# A helical minibinder against a bacterial anti-sigma factor antagonist

A glycine sits in the middle of the binding site on this bacterial anti-sigma factor antagonist, leaving a stretch of helix with no side chain. Hydrophobic residues lie to one side of it, and polar and basic residues to the other. A 94-residue minibinder covers the site with two helices. All structures and binding effects described here are computed, not measured, and may be mistaken.

Target sequence: MALKMTNREVDGVSVVALDGRIVLGEESNALREKVKGLISAGKKKIVLNMDNVTFIDSAGLGTLVAAHHSAKSQGAGLRLCHLGSKFQEVLQITKLMTVFDVYNTEAEAVASFSK

Starting binder sequence: SSRASRRLRRRLDELDDRFQRDAYSFFDRWFRRIRAALARRDDDDDDDDDDDDAFESSSDELRRIRPEMGREFDRFERNFDREVEEEERRAAND

Co-folded model of the target and the binder:
């Protein structure tokens, strides 16, 4: 699997650091299961740190959209941070910047739950 | 009740599974169109005298993609949100 995920807690926020590729197959499935697992464990504040994400395909993007809506429907919040410039361009072309809650840094994403 | 809560969770899981499959198909279709438009912009193979028309046609396609995809995605999201609300309403009436 070309995606590694590491969890930690920061000020009551579950931070998942993503390293590698978010693509069709076990990578996207693992990401979906990670978010579902956190929500099932009662975690309502989730940050995906994408600083080490090297590639995202259409299935990976669909998984991120689905994870966002799944969190929202269950009273949880999902934030993204450290997006690469190519992924930001895709979000702008598709208007998905208005769907996701995107921050430049992990600290800003974590702080967003304190407002 | 706990039975109603378990039923709601199961149905939300089923909706999430379908949403993921539909989202994958949605973005796969649209990204093929985006990649094709970008490839035409980069592949400037001039078969006639009017290169400006070819470039503007690719730029026009990219400009159309954003509002078209946006409208279709908004419908896609609203349909999902409506189904979630319906399942929640059914659970509250149990």
């Amino acid at each position: 699997m070309a995606l590694k995920m590491t969890n930690r807690e920061v000020d009551g926020v579950s931070v998942v650091a993503l390293d590698g590729r978010i693509v069709l197959g076990e990578e996207s499935n693992a990401l979906r299961e990670k978010v579902k697992g956190l929500i099932s464990a009662g975690k309502k504040k989730i940050v995906l740190n994408m600083d080490n994400v090297t590639f995202i395909d259409s299935a990976g993007l669909g998984t991120l959209v689905a994870a966002h809506h799944s969190a929202k429907s269950q009273g949880a919040g999902l934030r993204l941070c450290h997006l690469g410039s190519k992924f930001q361009e895709v979000l702008q072309i598709t208007k998905l910047m208005t769907v996701f809650d995107v921050y430049n840094t992990e600290a800003e994403a974590v702080a967003s739950f304190s407002k | 009740s706990s039975r109603a809560s378990r039923r709601l969770r199961r149905r939300l899981d089923e909706l999430d599974d379908r949403f993921q499959r539909d989202a994958y198909s949605f973005f796969d279709r649209w990204f093929r169109r985006i990649r094709a438009a970008l490839a035409r912009r980069d592949d400037d193979d001039d078969d006639d005298d009017d290169d400006d028309d070819a470039f503007e046609s690719s730029s026009d396609e990219l400009r159309r993609i954003r509002p078209e995809m946006g409208r279709e995605f908004d419908r896609f999201e609203r349909n999902f949100d409506r189904e979630v609300e319906e399942e929640e309403r059914r659970a509250a009436n149990d």

Mutations are always in the binder, and their contact partners are in the target. Each round is compared with the working design, the best so far, which is initially the starting binder.

## The basic edge and the central helix

Round 1 makes D13Y and D16R in the first helix. D13 grazes target R32 and K36, and D16 hydrogen-bonds to S70. The pair is a probable impairment to binding. No reliable pose emerges, but trading two acids for an aromatic and a base may be unfavorable beside this positive patch.

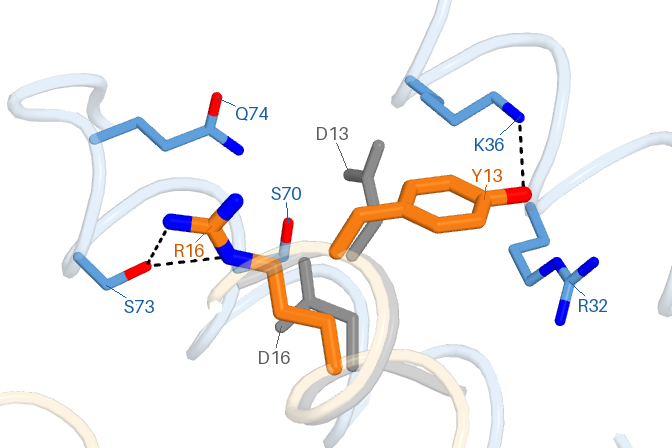
D13Y and D16R near target R32, K36 and S70, with old side chains gray, new ones orange and target residues blue. Here and below, any dashes link polar atoms that lie close in one sampled model; the description keeps to bonds found in a majority of the models.

Round 2 combines A23W, F73W and E77M. A23 rests on the target's central glycine, G62, while F73 contacts V65, L96 and V99, and E77 hydrogen-bonds to H69. Together they are a predicted setback. The complex cannot be modelled with confidence, though two tryptophans could plausibly crowd the interface.

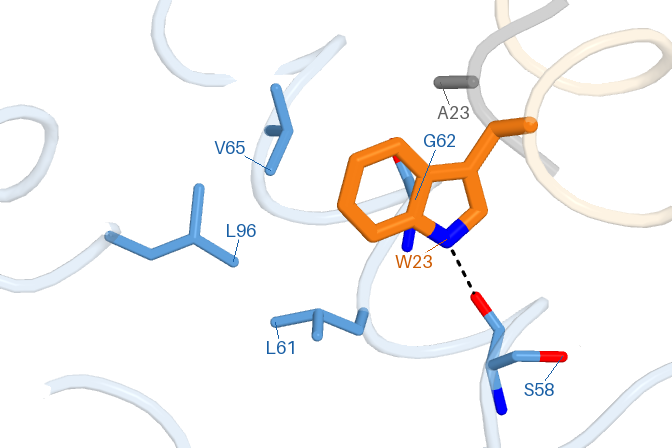
A23W with target L61, G62 and V65.

Round 3 introduces Q20H and R66V. Q20 hydrogen-bonds to target R32 and T63. R66 lies against I93 and the like-charged K95, and hydrogen-bonds to the Q92 backbone. For predicted binding, the pair is detrimental. Without a dependable pose, the cost cannot be assigned to either mutation.

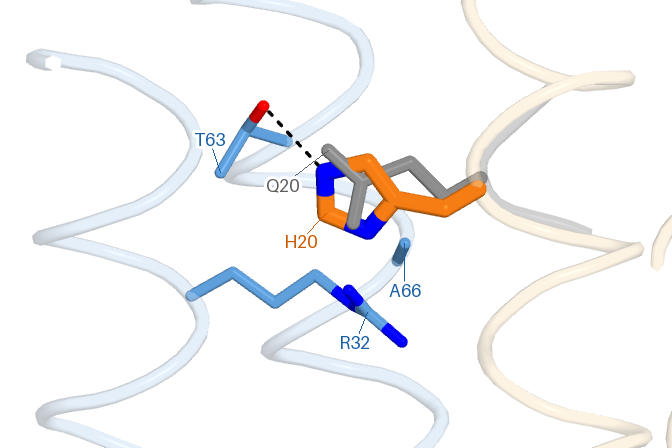
Q20H with target R32, T63 and A66.

Round 4 tests D13P and A23S, replacing the aspartate near target R32 and K36 and the alanine over G62. Predicted binding strength is lower than for the working design. The pose is uncertain. Proline may disrupt the helix, and serine may be too polar for a covered position.

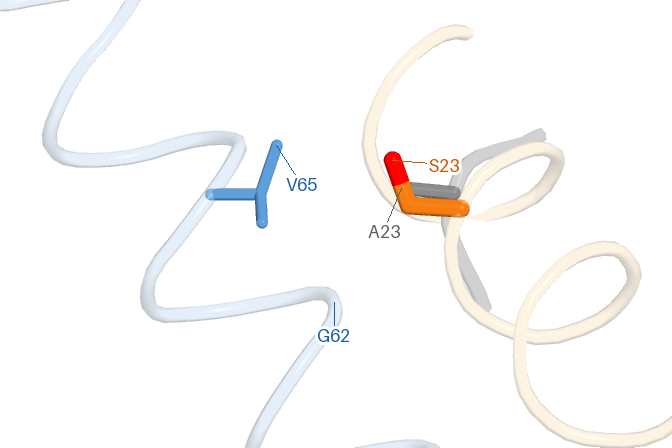
A23S with target G62 and V65.

## The second helix and the interface margins

Round 5 pairs F73Y with E77I. F73 sits on target V65, L96 and V99, and E77 both touches and hydrogen-bonds to H69. In the modelled complex, the variant binds about as favorably as the working design. Y73 keeps all three partners, and I77 touches H69 without the hydrogen bond. Binder D16 gains a salt bridge to K36, while binder F19 loses V65. These changes may offset each other, and the starting binder is retained.

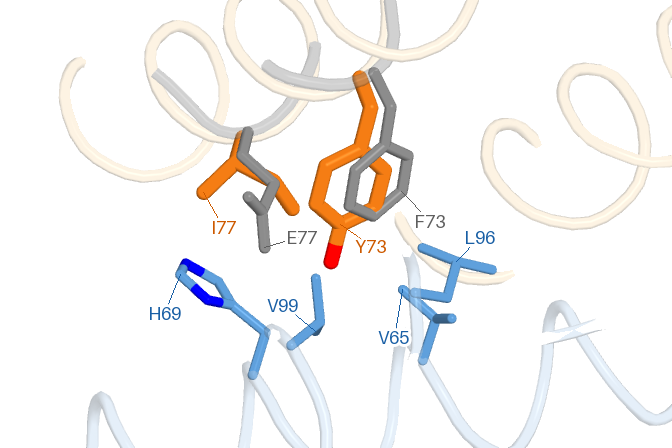
F73Y and E77I with target V65, H69, L96 and V99.

Round 6 makes Y24G, P67E and E88Y. Y24 lies on target L24, S58 and A59, P67 has no stable partner, and E88 brushes S73. The predicted verdict is a gain, and all three enter the working design. G24 only skims S58, A59 and G62, E67 stays free of the target, and Y88 hydrogen-bonds to the S73 backbone. The new bond, relief of crowding at 24 or a more regular helix without proline could each contribute.

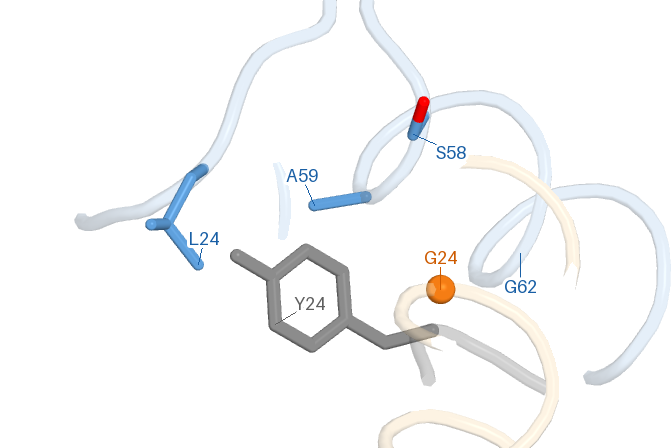
Y24G with target L24, S58, A59 and G62.

## The hydrophobic patch and its polar neighbors

Round 7 combines D13K and F27L. In the new working design, D13 forms a salt bridge with target K36, and F27 contacts S58, L61, G62, V65 and L96. The result is a probable impairment, with no trustworthy pose. Lysine would face a like charge, and leucine may cover less of the patch than the ring does.

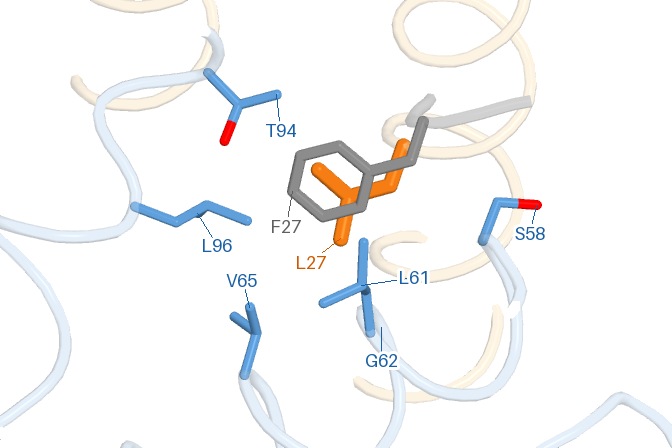
F27L with target S58, L61, G62, V65 and L96.

Round 8 introduces D16P, F19Y and Y88D. D16 now pairs with target R32, F19 rests on V65, A66 and H69, and Y88 bonds to the S73 backbone. The set is a major predicted setback. No convincing complex forms. A mid-helix proline is one suspect, but its effect is not isolated.

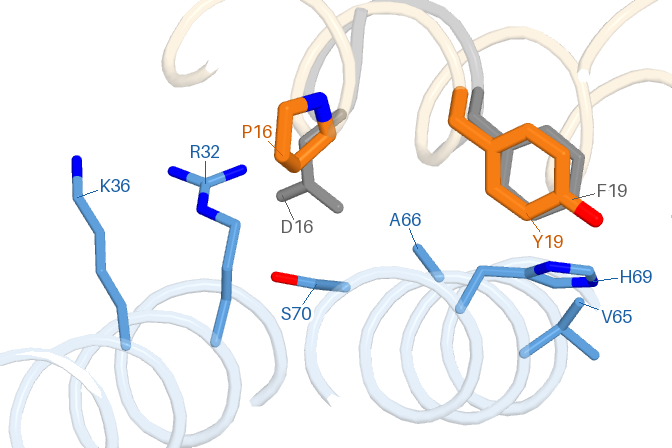
F19Y and D16P with target R32, V65, A66, H69 and S70.

Round 9 makes R9Q and D17E. R9 has no persistent contact, and D17 forms a salt bridge with target R32. For predicted binding, the pair is beneficial, and both are carried forward. E17 keeps the salt bridge and also lies along R32, while Q9 lightly touches Q74. The longer reach at 17 may help, as may one less positive charge near a basic surface.

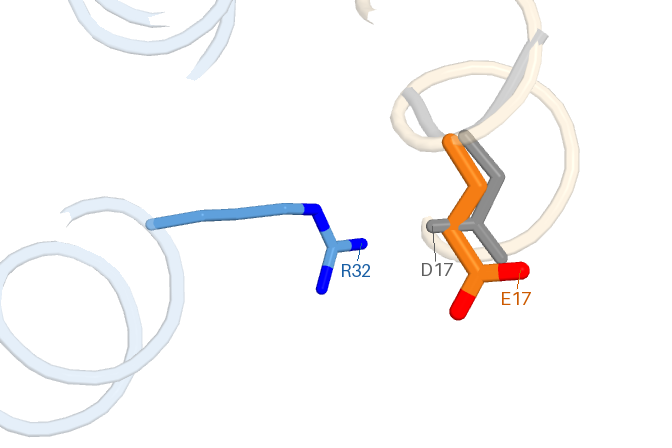
D17E with target R32.

Round 10 tests F27Y and Y88S, altering the ring on target S58, L61, G62, V65 and L96 and the tyrosine bonded to S73. Predicted binding strength is far lower than for the working design. Y27 keeps the same partners, whereas S88 loses steady contact. The cost may come from burying a hydroxyl in a largely nonpolar site, from losing the S73 bond, or both.

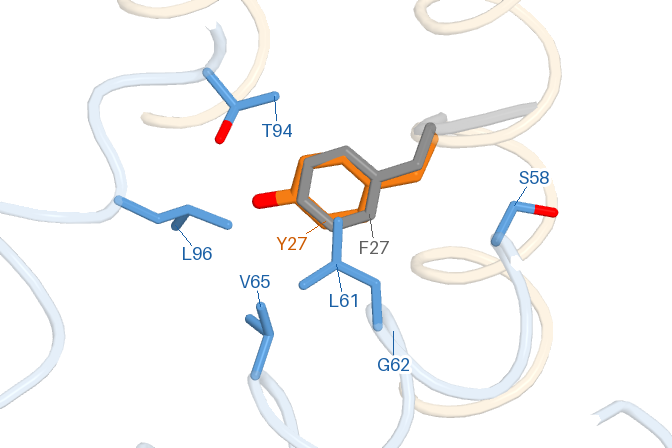
F27Y with target S58, L61, G62, V65 and L96.

Round 11 pairs D16S with E17Q. Both original acids form salt bridges with target R32. In the modelled complex, the variant binds more favorably, and it becomes the working design. Q17 still lies along R32, and S16 just reaches A66 and S70. Binder D13 and R66 gain contact with K36 and K95, respectively. The two salt bridges are apparently dispensable, and thinning a cluster of acids may ease repulsion within the helix.

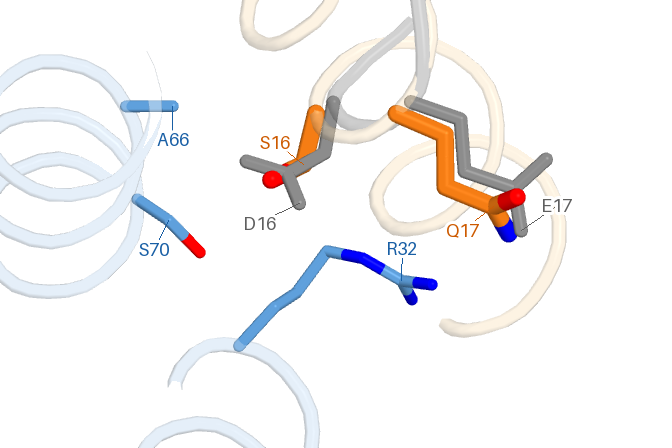
D16S and E17Q with target R32, A66 and S70.

Round 12 makes D28P and F73W. D28 grazes target S58, and F73 covers V65, L96 and V99. The predicted verdict is a large loss, and the pose is unresolved. Proline may distort the helix beside binder F27, and tryptophan may be too bulky where tyrosine is accommodated.

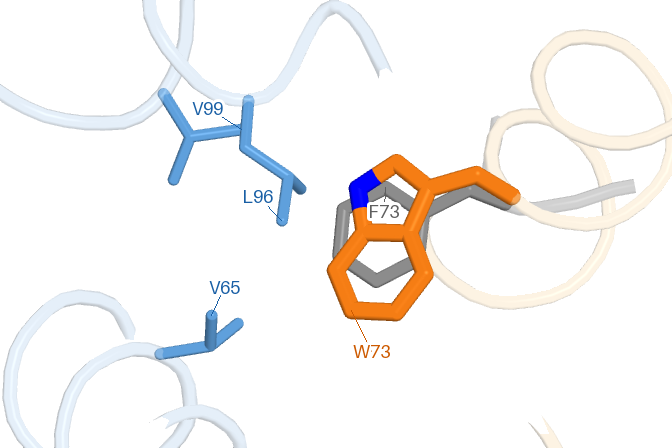
F73W with target V65, L96 and V99.

Round 13 combines L12Y and F73H. L12 leans on target Q74, and F73 again occupies the patch at V65, L96 and V99. The pair is a probable severe impairment. No reliable pose is available, but histidine, smaller and more polar than phenylalanine, may suit these aliphatic partners poorly.

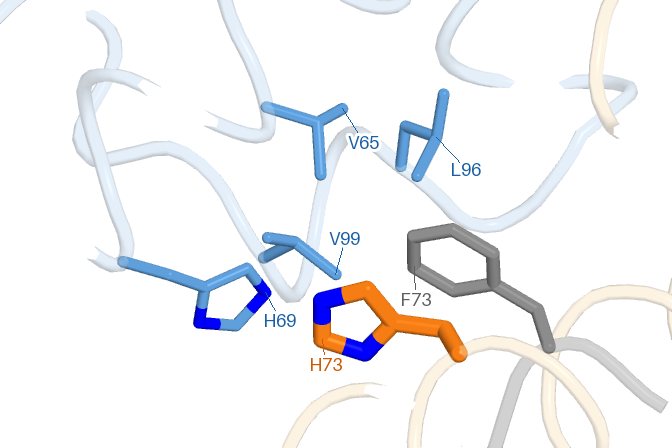
F73H with target V65, H69, L96 and V99.

## The surface around G62

Round 14 introduces A23Q and F27L. Both original residues touch target G62, and F27 also reaches S58, L61, V65 and L96. Together they are a major predicted setback, leaving the binder without a well-defined position. An amide over the glycine and a smaller side chain beside it could both weaken the nonpolar core.

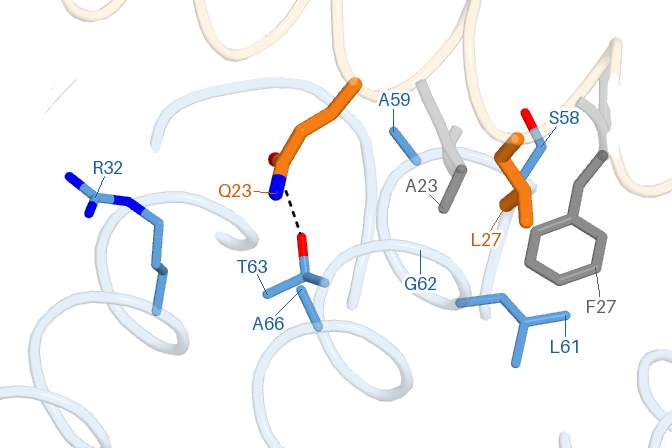
F27L and A23Q with target S58, L61, G62, T63 and A66.

Round 15 makes S16T and A23N. S16 brushes target A66 and S70, and A23 sits on G62. For predicted binding, the pair is strongly detrimental. N23 contacts G62 and V65, T16 grazes R32, A66 and S70, and binder D13 comes near the like-charged target E33. Burying an amide without a hydrogen-bond partner is a plausible cause, though threonine also favors helices poorly.

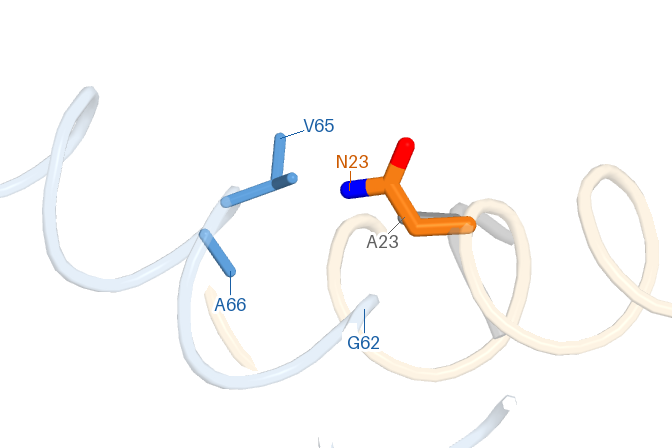
A23N with target G62, V65 and A66.

Round 16 tests F27L, E77I and Y88R. F27 spans the patch around target L61 and V65, while E77 and Y88 hydrogen-bond to H69 and the S73 backbone. Predicted binding strength is far lower than for the working design, and no credible pose results. Every variant carrying F27L fares poorly, which suggests the ring matters, although that mutation is never tested alone.

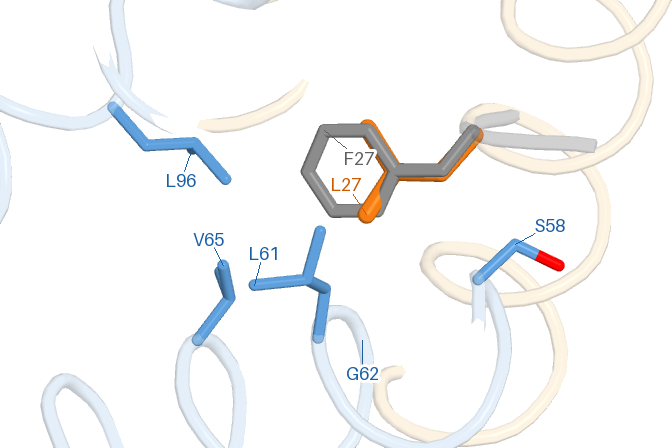
F27L with target S58, L61, G62, V65 and L96.

Round 17 pairs A23L with D42R. A23 touches target G62, and D42 has no lasting partner. In the modelled complex, the variant binds more favorably, and both mutations are kept. L23 reaches G62 and V65, while R42 stays clear of the target. Binder D28 gains a backbone hydrogen bond to S58, F19 loses V65, and Q20 loses R32. Leucine has the same partners as asparagine in round 15, so nonpolar filling of the space over the glycine is a likely explanation, though D42R may contribute.

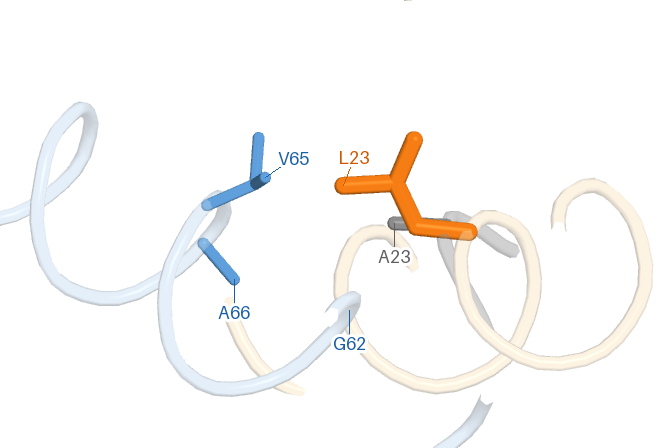
A23L with target G62, V65 and A66.

## The A66 and T63 flank

Round 18 makes R18E and F19V. R18 has no stable contact, and F19 lies on target A66 and H69. The predicted verdict is a loss. E18 remains unengaged, and V19 touches A66 but no longer H69, although binder Q20 regains its hydrogen bond to R32. Valine is probably too short to replace the ring.

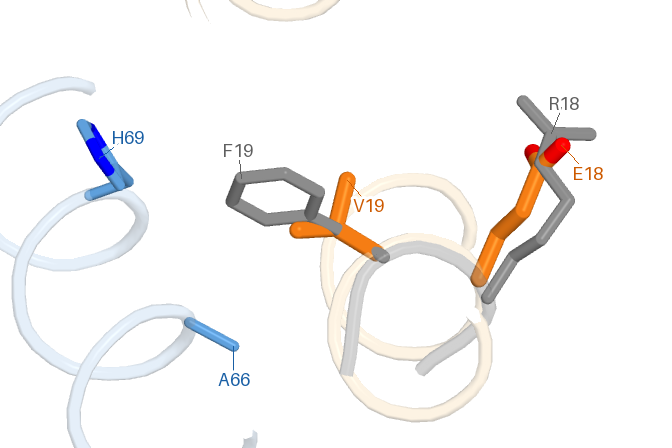
F19V and R18E with target A66 and H69.

Round 19 combines Q20A and R29V. Q20 touches and hydrogen-bonds to target T63, and R29 has no steady partner. For binding, the pair is a probable wash, and the working design is unchanged. A20 only skims G62, T63 and A66, and V29 makes no lasting contact. The T63 hydrogen bond therefore seems to add little.

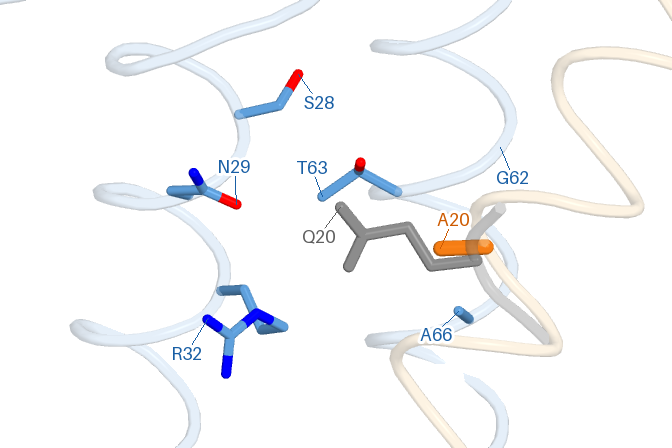
Q20A with target R32, G62, T63 and A66.

## The overall interface

The best design comes from round 17 and carries R9Q, D16S, D17Q, A23L, Y24G, D42R, P67E and E88Y. It has a confidently modelled interface and is predicted to bind far better than the starting binder.

Final binder sequence: SSRASRRLQRRLDELSQRFQRDLGSFFDRWFRRIRAALARRRDDDDDDDDDDDAFESSSDELRRIREEMGREFDRFERNFDREVEEEYRRAAND

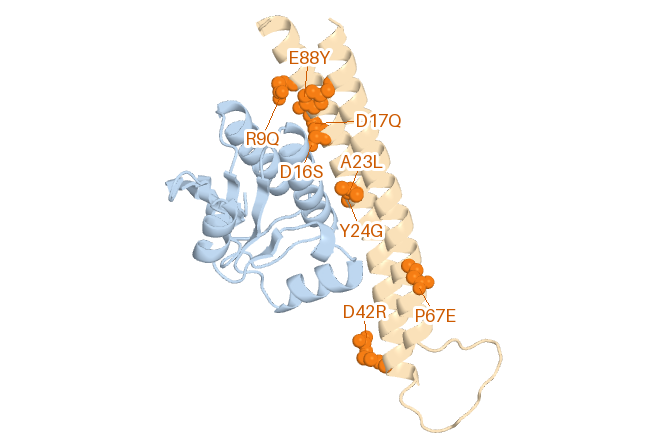
The final complex, with the target pale blue, the binder pale orange and side chains that differ from the start as orange spheres.

The predictions favor a nonpolar core, with binder L23 over target G62 and V65 and binder F27 across L61, G62, V65 and L96. Binder F73 covers target V65, L96 and V99, where tyrosine also appears tolerable, and the ring of binder F19 reaches A66 and H69. Binder F31, I34 and M69, none of them varied, extend the core toward target V90, I93 and T94.

At the rim, the predictions favor an acid at binder 13 facing target R32 and K36, neutral polar residues at 16 and 17, and a tyrosine at 88 reaching the S73 backbone. Binder positions 20 and 24 seem not to need large side chains.

Because mutations are always tested in groups, the cautions are inferences. The predictions disfavor polar residues or tryptophan at binder 23, leucine or tyrosine at 27, tryptophan or histidine at 73, and valine at 19. They also weigh against basic residues facing target R32 and K36, and against prolines within the first helix.